Substitutions in a minibinder against proteasome regulatory subunit 3

The target is the probable 26S proteasome non-ATPase regulatory subunit 3 of commelinids, or possibly one domain of it.

Target sequence: MATLRRDELGQETLLNLLLRNYLHYNLYDQAEKLRSKAPRFEAHSNQQFCRYLFYLGKIRTIQLEYTDAKESLLQAARKAPAGAWGFRIQCNKWAVIVRLLLGEIPEKTVFMQKGMKKALTPYFELTNAVRIGDLELFRTVAEKFAGTFLKHLCFQESVTCCHSAWSCRASWLVFLPQQCLLV

Starting binder sequence: QHMDIDDRIIDISRIKRLLKRIMDSDDDDDDDKKSKESKKWLEDVKDMLKDELKAQIEAKKAK

A model of the two together, with the target as the first chain:
Amino acid sequence: MATLRRDELGQETLLNLLLRNYLHYNLYDQAEKLRSKAPRFEAHSNQQFCRYLFYLGKIRTIQLEYTDAKESLLQAARKAPAGAWGFRIQCNKWAVIVRLLLGEIPEKTVFMQKGMKKALTPYFELTNAVRIGDLELFRTVAEKFAGTFLKHLCFQESVTCCHSAWSCRASWLVFLPQQCLLV
Amino acid sequence: QHMDIDDRIIDISRIKRLLKRIMDSDDDDDDDKKSKESKKWLEDVKDMLKDELKAQIEAKKAK
């Protein structure tokens, strides 16, 4: 007789590991298919739940479901442990982009959070360009921080995911200038 | 506690070992809806990992 009952935490950990790999290769459709068929996520670990919410937010962003993406990313940031500065920074980077796509202008206090100011500076400058509605400034900021934006909105590196990273980059650059015109 | 966000790929062998551990510990006499969904999902993951391993090997050869 097995001495262990069903390992629901293990299954949620497995889901997160698979999502991480799919998203690394920009295979968002496959990640969503896997996620949607999984049993309901019951948050047996706060750390695993925060990771799940971050991955879900990224998936929803690519699917153009920006309201859902924003909610997942902000919840992940709120629930993250106090020492998880790198994780919260990533959540905020994605949330800023998603909020700009929704036509929102994040307030200055978002960028001035303790321990995050330097990491969020490129996103603050981008937000300012959107707030002013200055397309040339937006293009200048996007070029100035291109390495940062590619690194944090695309795979860290993967030659097998080049076309997916290109599609994400192209969509981001196209949509954000349109948001400048609408603001 | 530190909670790292690490976008580096997780080795498929580690994922397969975790899957095997989960499936070996499964209680076969549990027939509620959640248990049935979990078993089906785990079988889908098992099949998917066969294809994922092939893709990983081909990706490494391309590099």

All structures and effects described here are computed, and none is measured by experiment.

The first mutant carries D30->Y, replacing a binder loop aspartate that forms a salt bridge with target R6. Predicted binding is essentially unchanged. The tyrosine finds no lasting partner, so the bridge seems dispensable. The starting design remains the reference, the best design so far, on which each mutant is built.

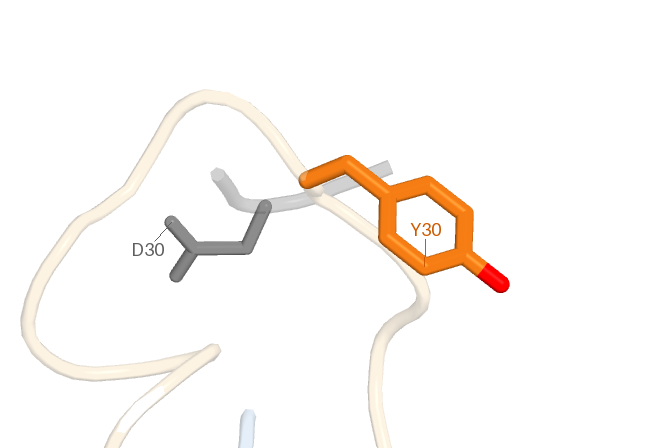
D30->Y, with the old binder laid onto the new pose, shows the old side chain in gray and the new in orange, while target residues, elsewhere blue, are too distant to draw. Each close-up shows one of several predicted models, with close polar atoms joined by dashes; the text counts only contacts that most of the models share.

The next mutant combines I9->F, I15->S and L49->Q. Loop residue I9 rests against target N21, H24 and Y25, I15 in the first helix meets target L17 and L18, and L49 in the second grazes target L18. The set is predicted to impair binding. F9 makes no steady contact and S15 keeps only target L17. Lost nonpolar packing is a likely cause, though no single substitution can be blamed.

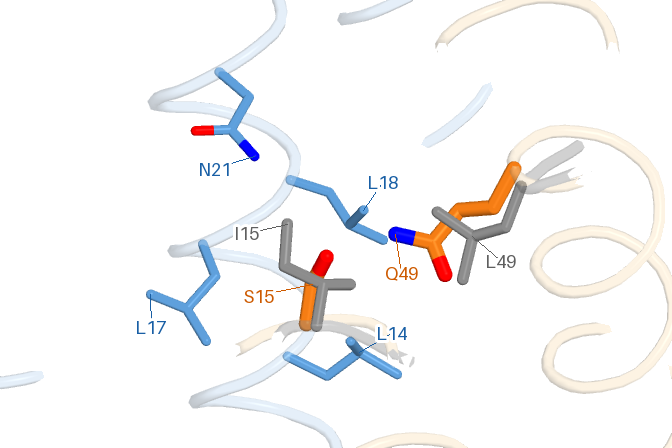
I15->S and L49->Q with target L14, L17, L18 and N21.

H2->N, L19->I and S25->R alter residues that only brush the target: H2 at its Q47, L19 at its L14, and S25 at its A2, R5 and D7. Together they are predicted to impair binding severely. The binder can no longer be placed reliably, which such light contacts do not explain.

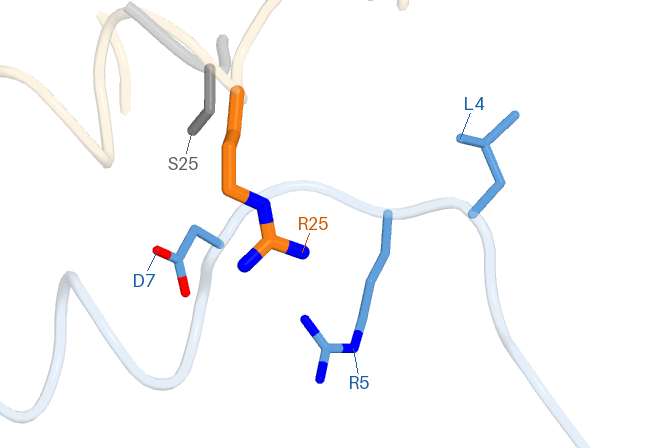
S25->R with target L4, R5 and D7.

I22->N changes a first-helix residue lying against target G10, Q11 and L14. This alone is predicted to impair binding greatly, leaving no trustworthy pose. The site probably needs a nonpolar side chain, since burying an amide without hydrogen-bond partners is costly.

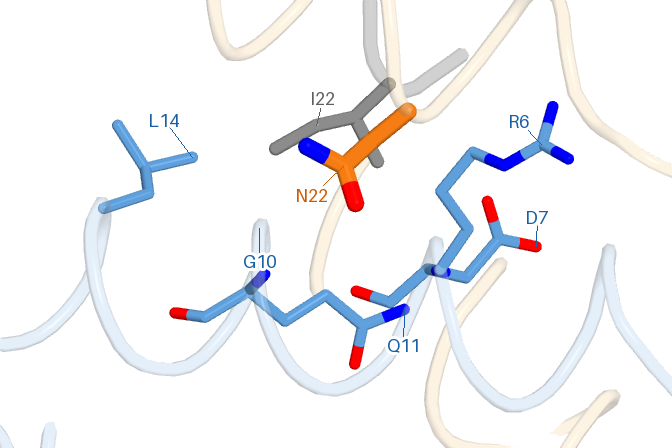
I22->N with target R6, D7, G10, Q11 and L14.

M3->Y replaces a loop methionine nestled among target Q47, C50, P81, A84 and F87. Predicted binding stays level. Tyrosine keeps these neighbors and adds a hydrogen bond to target N46, so the site appears to accept a ring without rewarding it.

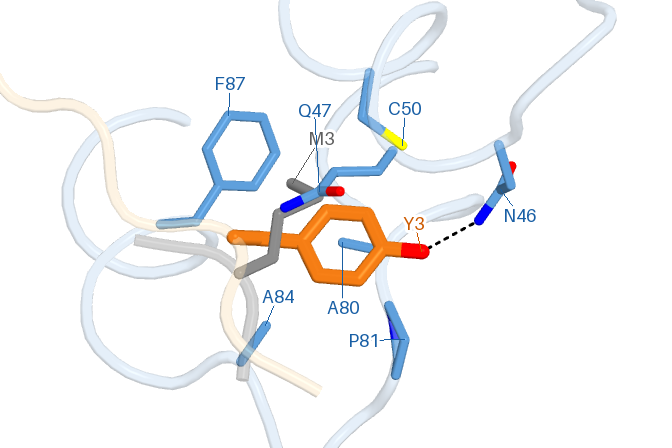
M3->Y with target N46, Q47, C50, P81, A84 and F87.

In the second helix, L42->H replaces a leucine touching target Q11. Little changes in predicted binding. Histidine hydrogen-bonds to the same glutamine, apparently an even trade for the packing.

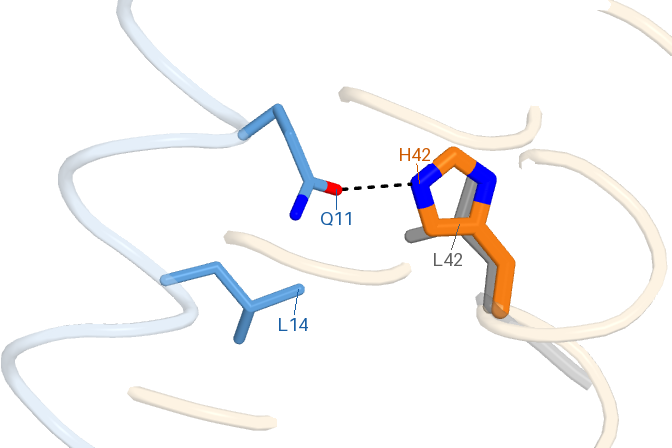
L42->H with target Q11 and L14.

D6->T, I22->E and W41->R come together. D6 pairs with target R20, and I22 meets target G10, Q11 and L14. W41, in the second helix, lies among target L14, L15, L34, K37, A38 and P39 and hydrogen-bonds to the backbone of that L34. The combination is predicted to impair binding sharply, and no reliable pose emerges. Charges in two largely nonpolar sites are a plausible cause, but their shares cannot be separated.

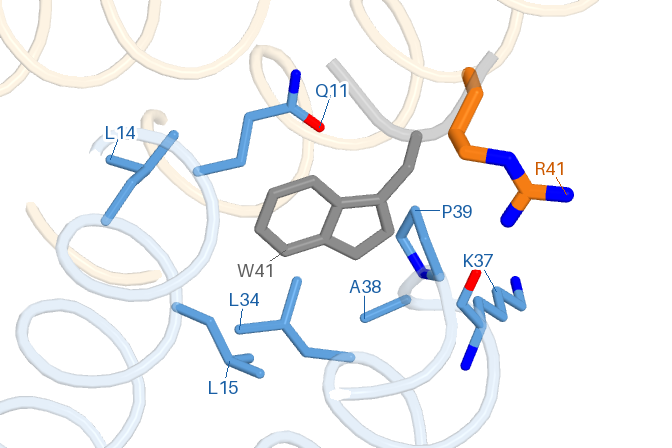
W41->R, laid onto the earlier pose, with target L14, L15, L34, K37, A38 and P39.

S35->A removes a second-helix hydroxyl from a residue that skims target R6. The predicted effect is neutral. Alanine touches that arginine just as lightly, suggesting that the hydroxyl contributes little.

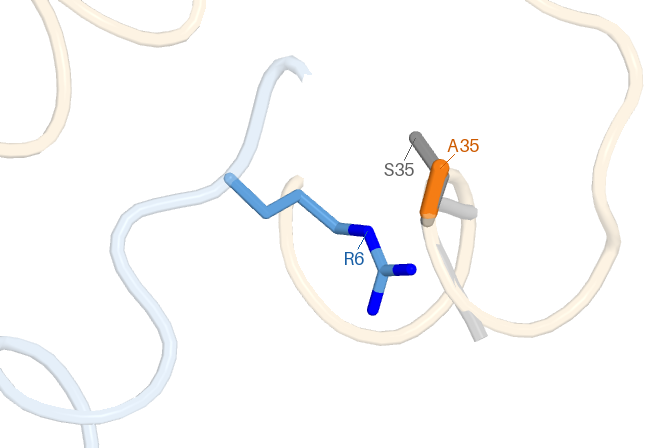
S35->A with target R6.

D6->E lengthens a loop residue that holds target R20 by packing, a backbone hydrogen bond and a salt bridge. Predicted binding is about the same. Glutamate retains only the bridge, so the exact geometry here seems unimportant.

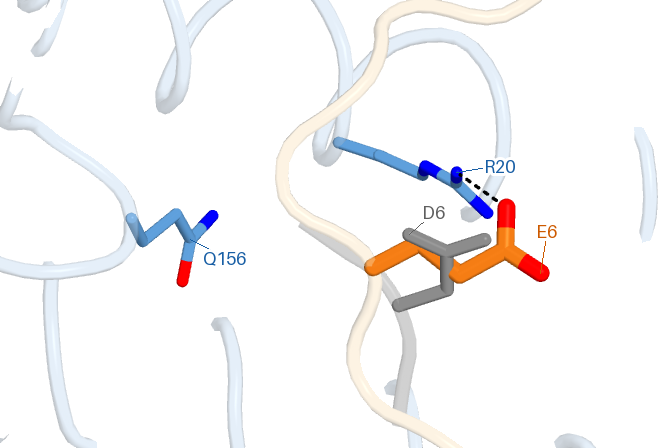
D6->E with target R20 and Q156.

I5->K replaces a loop isoleucine in contact with target F54, F87 and Q90. Predicted binding hardly moves. Lysine leaves that patch and makes a backbone hydrogen bond to target R20, while binder D4 bonds to the backbone of target G86 and F87. The loop may compensate by rearranging.

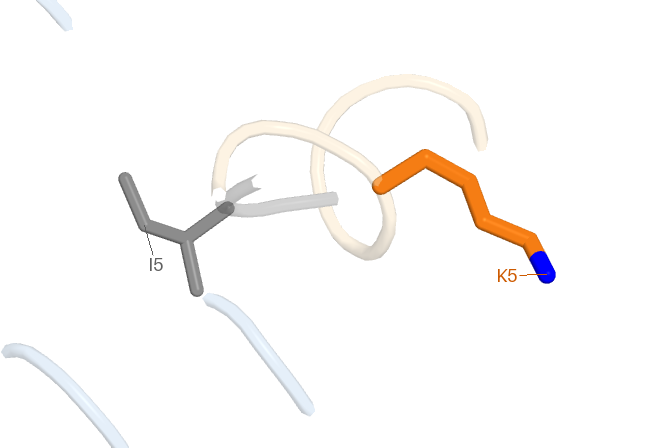
I5->K, with the old binder laid onto the new pose and no target residue near enough to draw.

I9->P changes the loop residue beside target N21, H24 and Y25. It is predicted to improve binding, and this mutant becomes the reference. Proline keeps target H24 and Y25 and gains nothing, so contacts do not explain the result. Its ring may restrict the backbone to a shape suited to the target.

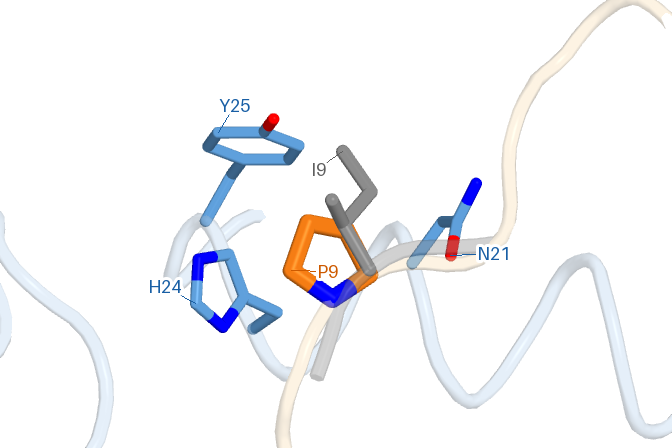
I9->P with target N21, H24 and Y25.

The next mutant adds I5->V, D6->G and E52->L. In the reference, I5 touches target F87 and Q90, D6 bonds to target R20, and E52 in the second helix has no steady partner. The trio is predicted to improve binding and is carried forward. V5 meets target R51, F54, Y55 and F87, L52 covers target N21 and Y22, and binder D4 takes over the salt bridge to target R20. Better packing against aromatic rings is a likely reason, although no substitution is isolated.

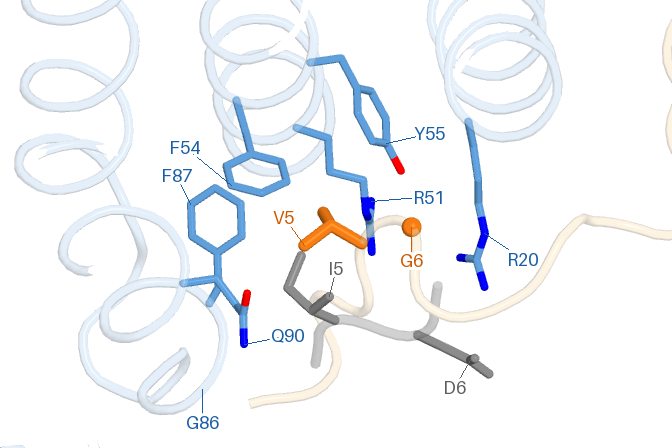
I5->V and D6->G with target R20, R51, F54, Y55, F87 and Q90.

M3->Y is tried on this new reference, where methionine contacts target Q47, P81, A84 and F87. Predicted binding is again unaltered. Tyrosine hydrogen-bonds to target N46 and also reaches target C50 and A80, showing that extra contacts need not make a better design.

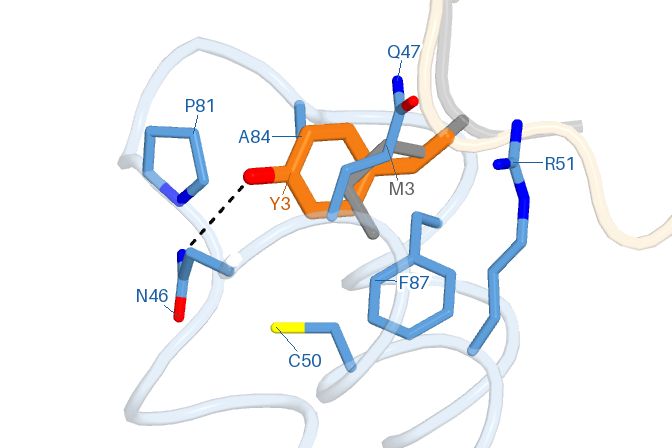
M3->Y with target N46, Q47, C50, R51, P81, A84 and F87.

R8->D, L19->F and W41->V follow. R8 makes a backbone hydrogen bond to target R20, L19 grazes target L14, and W41 fills the site around target L15, L34 and P39. These substitutions are predicted to impair binding greatly. D8 and F19 keep the old contacts, but V41 has no steady contact, and binder V45 and M48 lose interactions too. Valine is probably too small to replace the indole and cannot supply its hydrogen bond, though the other substitutions may contribute.

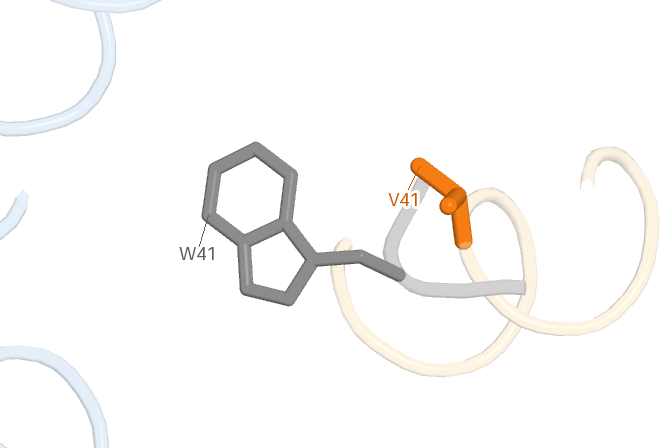
W41->V, with the old binder laid onto the new pose and no target residue near enough to draw.

M48->A shortens a second-helix residue that touches target Y22, Q30 and L34 and makes a backbone hydrogen bond to that tyrosine. The substitution is predicted to improve binding and joins the reference. Alanine touches only target Y22, but binder V45, L49 and D51 gain contacts with target L14, L18 and Y22, respectively. The smaller side chain may let the helix settle closer.

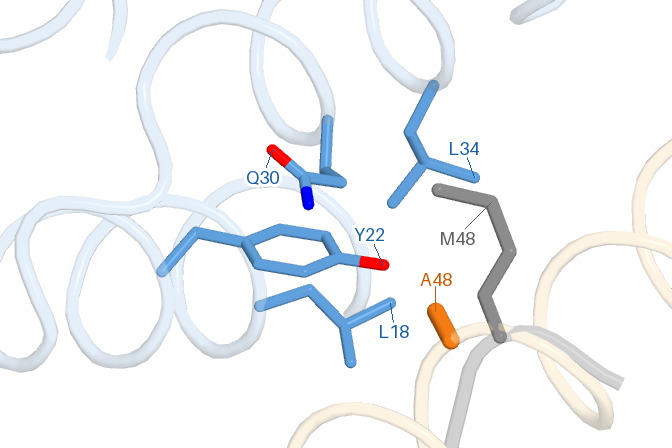
M48->A with target L18, Y22, Q30 and L34.

H2->P, M3->Y and I10->V all lie in the N-terminal loop. H2 brushes target R51, M3 sits among target Q47, P81, A84 and F87, and I10 meets target L17 and R20 with a backbone hydrogen bond to target N21. Predicted binding holds steady. P2 grazes target Q47, Y3 again bonds to target N46, and V10 preserves the isoleucine's contacts, as might be expected of a similar branched side chain.

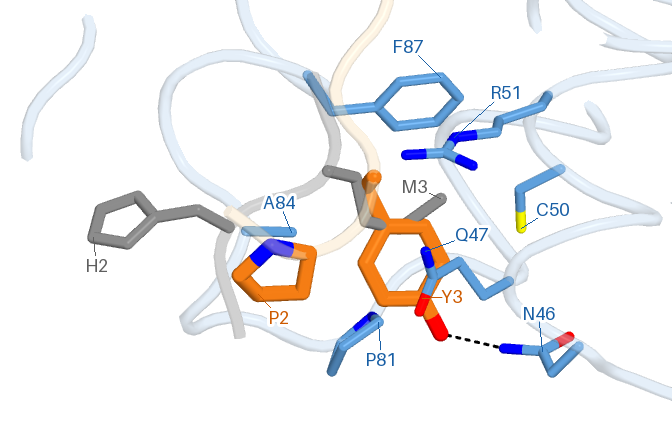
M3->Y and H2->P with target N46, Q47, C50, R51, P81, A84 and F87.

D7->P replaces a binder loop residue whose backbone hydrogen-bonds to target H24. No clear change in binding is predicted. The bond survives, presumably because it does not depend on the side chain.

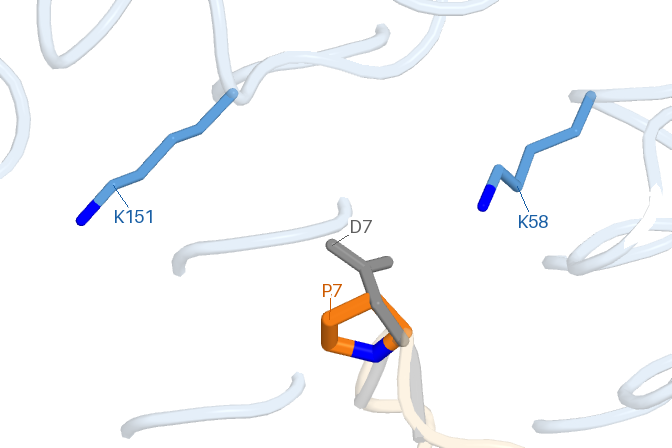
D7->P with target K58 and K151.

The best design overall carries I5->V, D6->G, I9->P, M48->A and E52->L. Together they are predicted to improve binding greatly over the start, and the interface is modelled with confidence.

Final binder sequence: QHMDVGDRPIDISRIKRLLKRIMDSDDDDDDDKKSKESKKWLEDVKDALKDLLKAQIEAKKAK

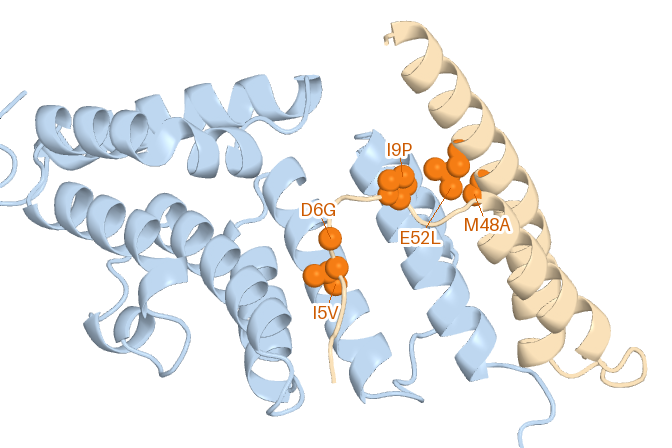
The final complex, with the target pale blue, the binder pale orange and the side chains that differ from the start as orange spheres.

The predictions favor a binder whose helices present nonpolar side chains to the target's leucine-rich surface. Binder I22 against target G10, Q11 and L14 has the clearest support. Tryptophan at 41 and isoleucine at 15 also appear important, although they are changed only in combination. Near target Y22, the favored design has a small alanine at 48 and a leucine at 52.

In the binder's loop, the predictions favor proline at 9 and accept methionine or tyrosine at 3 and isoleucine or valine at 10. The best arrangement sets V5, next to G6, against target F54, Y55 and F87, keeps an acidic residue near target R20, and preserves backbone hydrogen bonds to target R20, N21 and H24. Binder positions 7, 30, 35 and 42 tolerate the substitutions tried. The predictions argue against a polar residue at 22 and, less directly, against a small or charged one at 41 or a small polar one at 15.